Q: The target is D,D-heptose 1,7-bisphosphate phosphatase from Actinomycetes: MLFDRDGTLIRDVPYNSDPNLVEPVPGARRALDRLRRAGLPMGIVSNQSGVAKGIISPEALGEVNARVEELLGPFDVWAVCPHDDGDGCECRKPAPGLVVRAARTLGVAPGDCVVIGDIGRDVAAAHAAGARAILVPTAVTLPEEVAAAPEVAPDLGAAVDMVLDGAGVGTPREGDEGGLAGQGGGADGAA

The starting design is a 63-residue minibinder: QRLFLQFSGGVLFEFYEDEDGEERIRVILRPGFRPTPRLLARLAREPEIQRAFERKLREEAAR

In silico complex, binder last:
């Protein structure tokens, strides 16, 4: 299991260098503990361009991530890209480098990984690495990013359901047959 | 710079290529950093990272 940090596990604070501003997304601890009980290896894949911009020192990055570890850990690995868009690196999402490196460090193939993030770069990085992606959008996630993502969950708990059901258990059964029970292509062809 | 790896809340491993194209690892420790048993167990599984970590501790001690 691989997670984006900002907007996925914790509230997004642009260029955060203050561990006291770390605020977990509601239900994040509970969702992560479900995956730990299932025995799944867990990592974080994060773009931190504030390092390249000189806004976040590597030491401050370590302090913020240590606070995340206190609130939501343990994680088996963190793979962090320090680059800006213009740096031509292979690690900054949507490039696959962080996903590939985290998977290798966990001892799994990238194709056996699921990447959970809140924006299109997370989905693209996963797919470029041959991994599965689940988008958990926020209020600032673009509608086109939601439309383009093959799997979307309303929150982390739902994303975890999709992962655990996909591990050889059945798809969650919504017993509700009322919604569009064969009427989607009805007489008026509602789109 | 190529990327950072982090383990156990505050040891960073910066992977980069030097001028000769050789992959190198720079270790960055927080002030007051102390290794935990969990960290040491993780590093024991990755000898290259473990060696970089041990070298850094020696350099810090050798002032």
């Amino acid at each position: 299991m691989l997670f984006d940090r900002d907007g996925t596990l914790i509230r997004d604070v642009p260029y955060n260098s203050d561990p006291n501003l770390v605020e977990p997304v509601p239900g994040a601890r509970r969702a992560l503990d479900r995956l730990r009980r299932a025995g799944l290896p867990m990592g974080i894949v994060s773009n931190q361009s504030g390092v390249a911009k000189g806004i976040i020192s590597p030491e401050a990055l370590g302090e913020v991530n240590a606070r995340v570890e206190e609130l939501l850990g343990p994680f088996d690995v963190w793979a962090v890209c320090p680059h800006d868009d213009g740096d031509g690196c292979e690690c900054r999402k949507p490039a696959p480098g962080l996903v590939v490196r985290a998977a290798r460090t966990l001892g799994v193939a990238p194709g056996d990984c699921v990447v959970i993030g809140d924006i299109g770069r997370d989905v693209a990085a996963a797919h470029a690495a041959g991994a599965r992606a689940i988008l958990v959008p926020t209020a600032v996630t673009l509608p086109e990013e939601v439309a383009a993502a093959p799997e979307v969950a309303p929150d982390l708990g739902a994303a975890v359901d999709m992962v655990l059901d996909g591990a050889g258990v059945g798809t969650p059964r919504e017993g509700d047959e009322g919604g569009l029970a064969g009427q989607g292509g009805g007489a008026d062809g509602a789109a | 710079q190529r990327l950072f790896l982090q383990f156990s809340g505050g040891v960073l491993f910066e992977f980069y290529e030097d001028e000769d194209g050789e992959e190198r690892i720079r270790v960055i420790l927080r002030p007051g950093f102390r290794p935990t048993p969990r960290l040491l167990a993780r590093l024991a599984r990755e000898p290259e990272i473990q060696r970089a970590f041990e070298r850094k501790l020696r350099e810090e001690a050798a002032r």

Where does it sit?

A: Its first strand pairs with the target strand running from Val77 to Val80, between neighbouring helices and loops. All structures and outcomes here are computed, not measured.

Q: Does mutating binder arginine 42 to isoleucine gain binding?

A: Yes, a gain is predicted, and this becomes the working design. The helix residue loses its salt bridge to target Asp76 but still rests against it. Binder Arg38 now meets Asp76, and binder Arg45 hydrogen-bonds to the backbone of target Thr105, which may compensate.

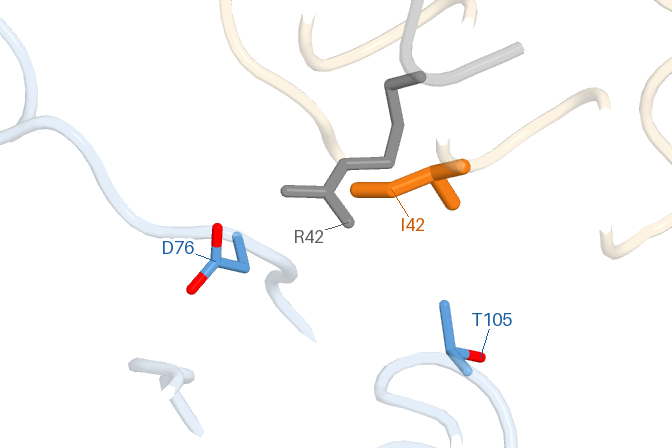
Arginine 42 (gray) to isoleucine (orange), with target Asp76 and Thr105 (blue). Only one of the repeated predictions is pictured each time, with dashes for its possible hydrogen bonds; the description keeps to bonds found in a majority of the models.

Q: Do glutamine 6 to serine and isoleucine 42 to asparagine together impair binding?

A: Yes, predicted binding is severely impaired, with no reliable placement. Binder Gln6 normally hydrogen-bonds to target Asn65 and pairs backbones with Trp78. Serine may be too short to reach Asn65, but either mutation could be responsible.

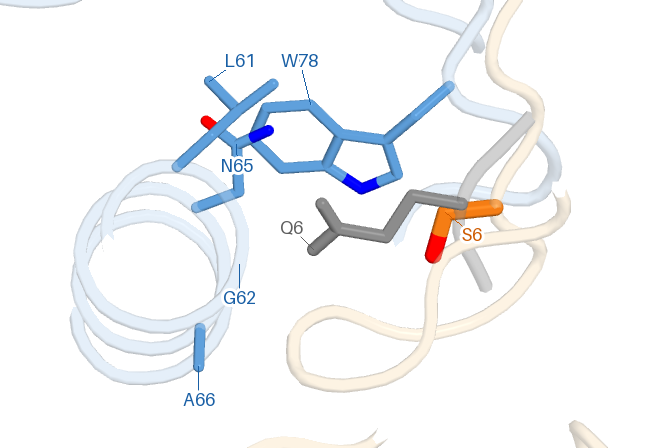
Glutamine 6 to serine, with target Gly62, Asn65 and Trp78.

Q: Does glutamate 46 to leucine outperform the working design?

A: No, it is predicted to underperform badly, and its position is uncertain. The loop glutamate lightly touches target Arg101, Arg104 and Thr105, so leucine probably removes a useful attraction to those arginines.

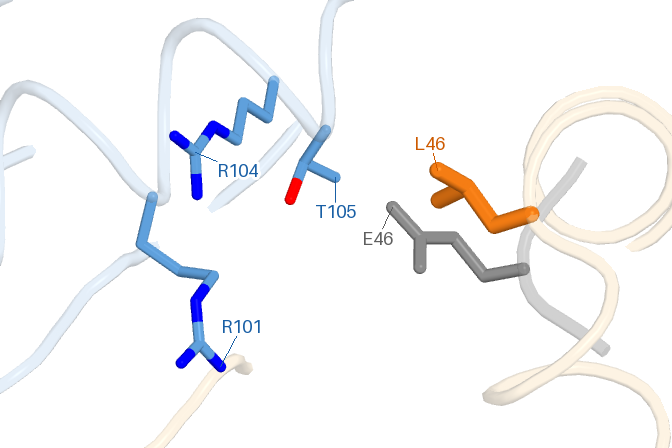
Glutamate 46 to leucine, with target Arg101, Arg104 and Thr105.

Q: Does isoleucine 49 to methionine weaken or strengthen the grip?

A: It strengthens the modelled grip and is kept. Both side chains only graze target Arg101 from the second helix, but binder Ile42 now meets target Thr105. Flexible methionine may let the helices settle better.

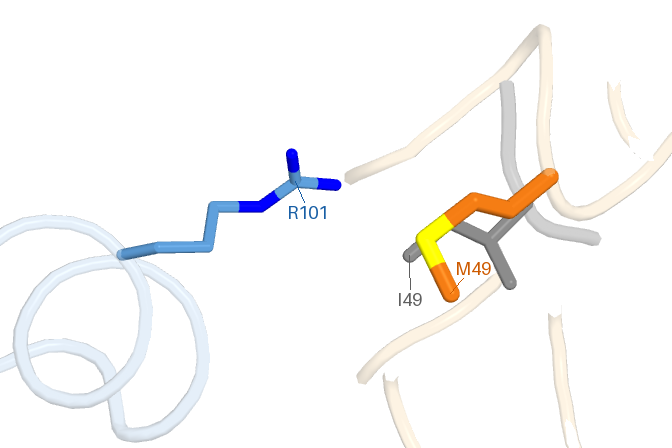
Isoleucine 49 to methionine, with target Arg101.

Q: Is glutamate 22 to arginine with arginine 45 to threonine a gain-of-binding variant?

A: Yes, it gains predicted binding, and both mutations carry forward. Position 22 has no lasting target contact either way. Position 45 loses its bond to target Thr105, while binder Gln6 gains one to the backbone of target Gly62. Neither mutation can be credited alone.

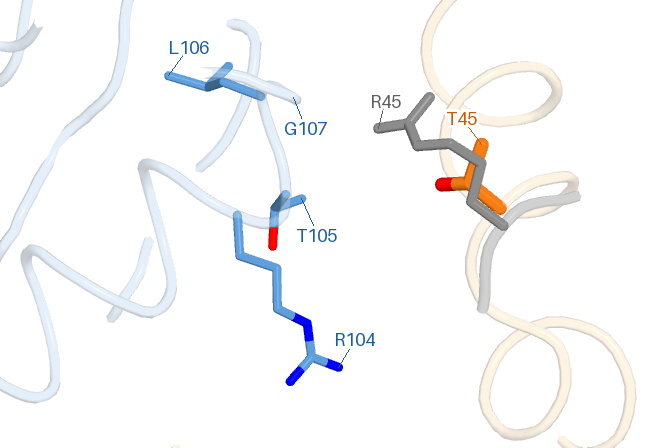
Arginine 45 to threonine, with target Arg104, Thr105 and Leu106.

Q: Does glutamate 14 to aspartate impair binding?

A: No, computed binding improves, so it stays. The shorter side chain no longer brushes target Pro58, and binder Leu12 loosens there too. Binder Gln6 loses its Gly62 bond. The benefit seems indirect: binder Arg2 bonds to the backbone of target Asp87, while binder Leu3 and Phe4 reach target Leu98 and Val80, respectively.

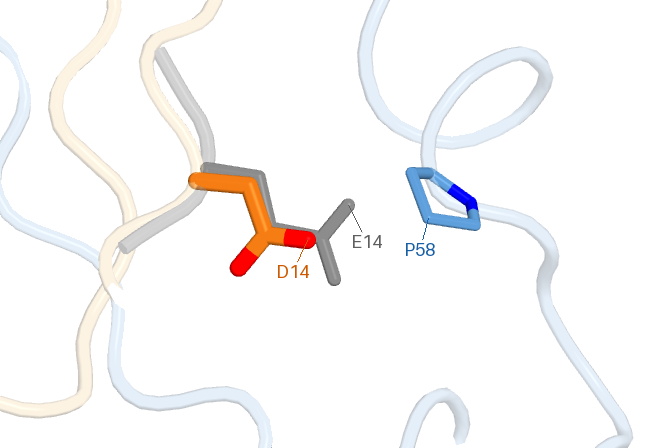
Glutamate 14 to aspartate, with target Pro58.

Q: Is it correct that phenylalanine 7 to tryptophan outperforms the working design?

A: No, it is predicted to fall far behind. Phenylalanine lies against target Val77 and Thr105. With tryptophan, the binder shifts, placing this residue by target Leu61, Gly62, Trp78 and Val80. The larger ring may not fit the original spot.

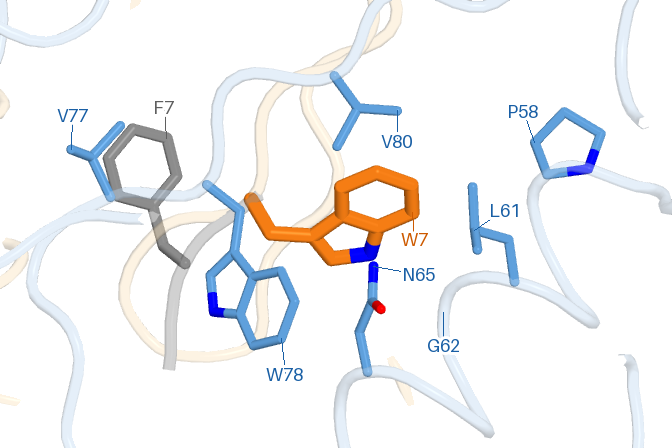
Phenylalanine 7 to tryptophan, with target Leu61, Val77, Trp78 and Val80.

Q: Does leucine 3 to serine loosen or tighten the grip?

A: It greatly loosens the predicted grip. Leucine nestles against target Cys91, Leu98 and Arg101. Serine keeps Cys91 and hydrogen-bonds to Arg101 but loses Leu98, suggesting that a polar bond cannot replace this hydrophobic packing. The salt bridge between binder Glu46 and target Arg104 also disappears.

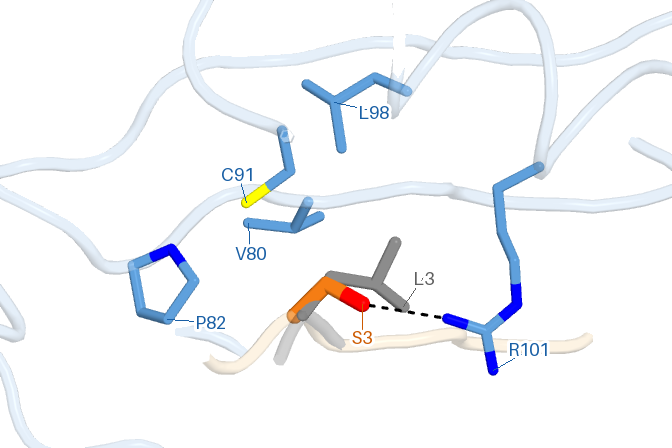
Leucine 3 to serine, with target Cys91, Leu98 and Arg101.

Q: Does glutamine 1 to methionine gain binding?

A: No, the prediction is neutral, so glutamine stays. It skims target Glu90 and Arg101, whereas methionine settles against Cys91 and Gly97. Binder Glu46 gains a salt bridge to target Arg101, but binder Leu3 and Phe15 lose packing, perhaps cancelling the gains.

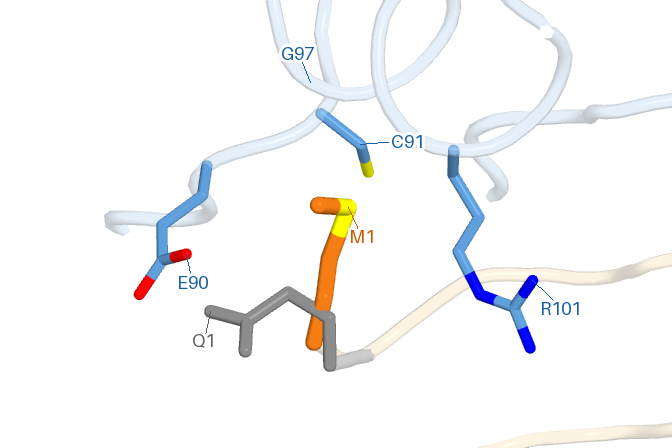
Glutamine 1 to methionine, with target Glu90, Cys91, Gly97 and Arg101.

Q: Do leucine 3 to lysine and leucine 12 to phenylalanine impair binding?

A: Yes, modelled binding drops sharply and the binder shifts. Lysine gives up leucine's packing, only grazing target His83 and Cys91. Position 12 goes from brushing target Pro58 to lying against it, Leu61, Gly62 and Val80. Either change could drive the rearrangement.

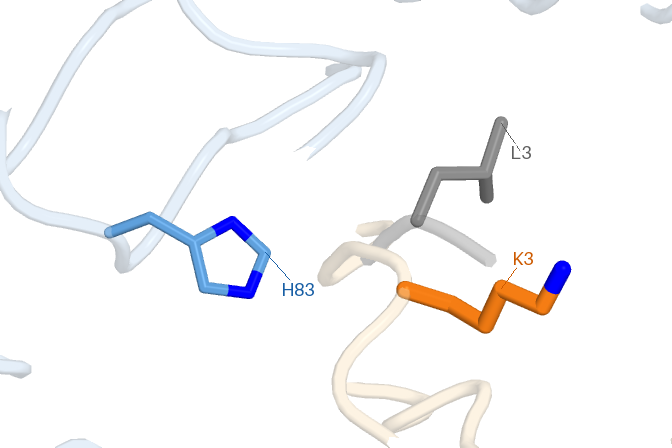
Leucine 3 to lysine, with target His83 and the old binder overlaid on the new pose.

Q: Does glutamine 1 to asparagine with arginine 2 to lysine outperform the working design?

A: No, its predicted binding is far worse. Asparagine moves to target Pro82 and His83. Lysine lacks arginine's hold on target Asp87 and Cys89, and binder Leu3 leaves target Cys91 and Leu98. The mutations' effects cannot be separated.

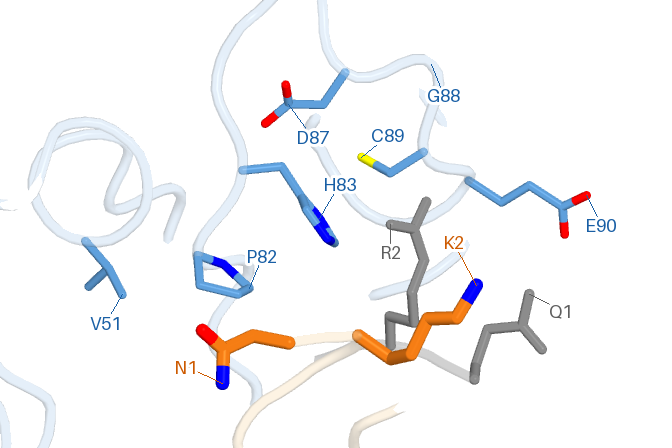
Glutamine 1 to asparagine and arginine 2 to lysine, with target Pro82, His83, Asp87 and Cys89.

Q: Does glutamine 1 to arginine weaken or strengthen the grip?

A: It greatly weakens the computed grip. This residue also moves to target Pro82 and His83, and binder Arg2 loses its bond to target Asp87. That arrangement of the chain's tip may compete with Arg2's anchoring.

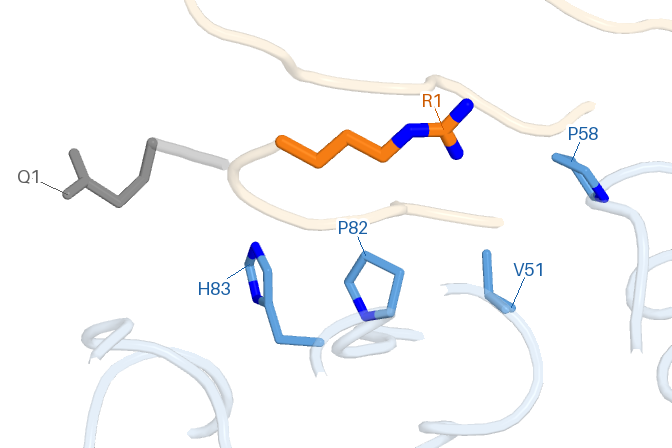
Glutamine 1 to arginine, with target Pro82 and His83 and the old binder overlaid on the new pose.

Q: Should serine 8 to proline count as a gain?

A: No, it loses predicted binding. The loop serine hydrogen-bonds to target Glu69 and the backbone of Phe75. Proline touches both but cannot donate a hydrogen bond, which likely explains the loss.

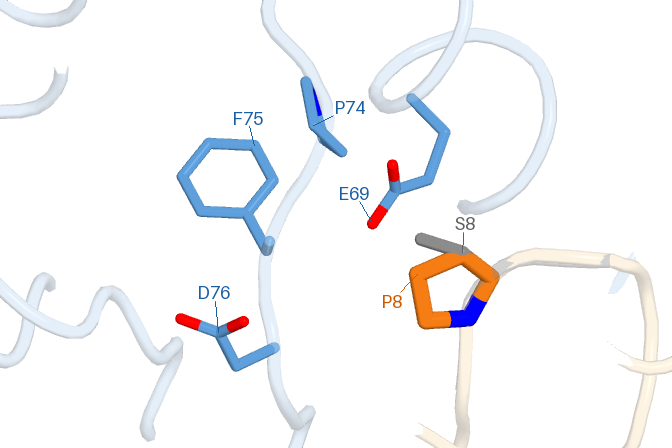
Serine 8 to proline, with target Glu69 and Phe75.

Q: Does leucine 5 to tyrosine impair binding?

A: Yes, severely, in the model. Leucine sits against target Ala79 and Arg101. Tyrosine, perhaps too bulky there, takes over binder Phe4's patch of target Val51, Pro58, Leu61, Val80 and Pro82 as the binder shifts.

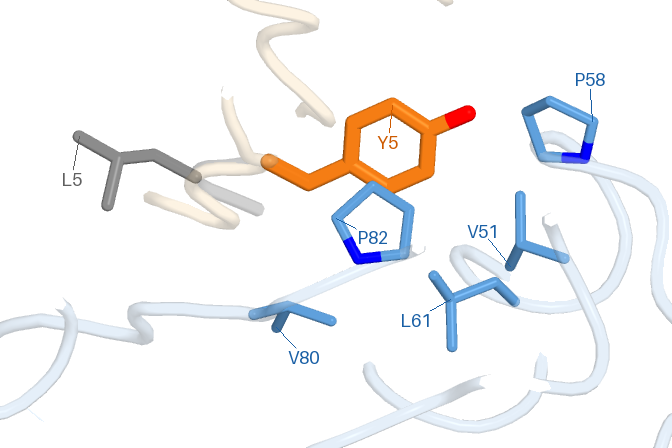
Leucine 5 to tyrosine, with target Val51, Pro58 and Val80 and the old binder overlaid on the new pose.

Q: Does serine 8 to leucine outperform the working design?

A: No, it is expected to bind far worse. Serine's hydrogen bonds vanish, the binder moves, and leucine only skims target Asp76 and Val77. As with proline, the missing hydroxyl probably matters.

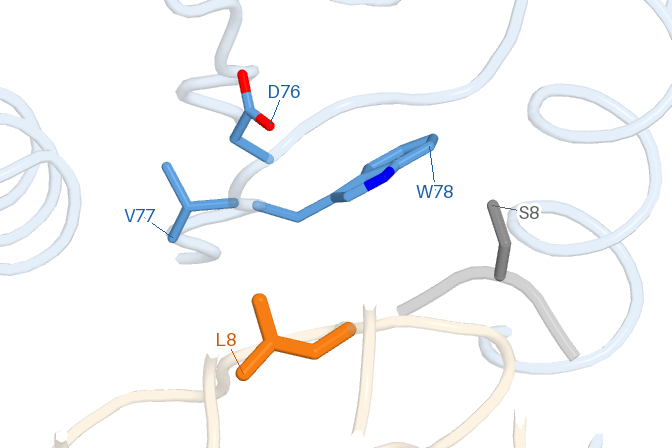
Serine 8 to leucine, with target Asp76 and Val77 and the old binder overlaid on the new pose.

Q: Does phenylalanine 15 to aspartate weaken or strengthen the grip?

A: It sharply weakens the predicted grip. The ring rests against target Arg101, whereas aspartate makes no lasting contact despite its complementary charge. Binder Glu46 gains a salt bridge to that arginine, but binder Arg2 loses target Asp87. Aromatic packing seems more useful here than charge.

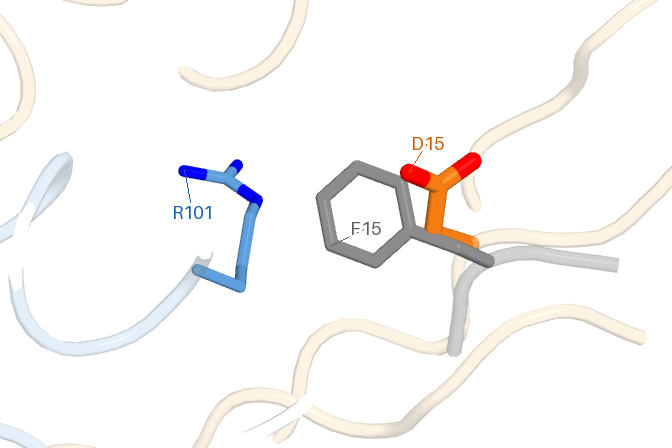
Phenylalanine 15 to aspartate, with target Arg101.

Q: Which design is best overall?

A: The one combining glutamate 14 to aspartate, glutamate 22 to arginine, arginine 42 to isoleucine, arginine 45 to threonine and isoleucine 49 to methionine. Its interface is confidently modelled, and its predicted binding is far better than at the start: QRLFLQFSGGVLFDFYEDEDGRERIRVILRPGFRPTPRLLAILATEPEMQRAFERKLREEAAR

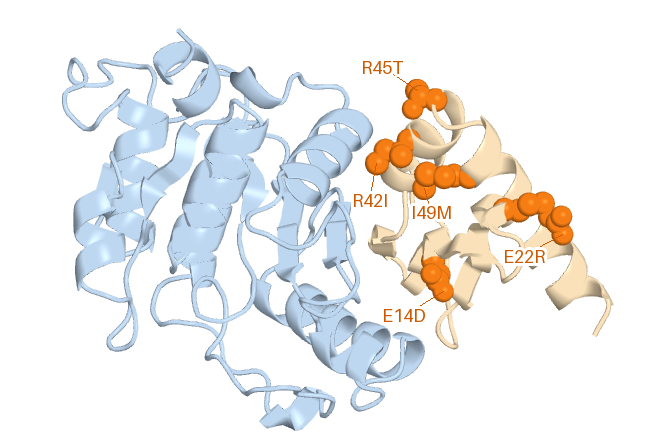
The final complex, with the target pale blue, the binder pale orange and the changed side chains as orange spheres.

Q: What does this target want from a binder?

A: The predictions favor a strand pairing binder Phe4 and Gln6 with target Val80 and Trp78, with snug hydrophobic side chains at binder Leu3, Phe4, Leu5 and Phe7. Hydrogen bonds secure its ends: binder Arg2 reaches target Asp87, and binder Ser8 reaches target Glu69 and Phe75.

Around that strand, they favor an aromatic residue at 15 against target Arg101, an acid at 46 by Arg104, isoleucine at 42 against Thr105, and arginines at 30 and 38 facing Glu63 and Asp76. Predicted gains come from mutations at or beyond the interface's edge. The predictions argue against larger rings at 5 or 7, a polar residue at 3, arginine at 1, and losing the hydroxyl at 8.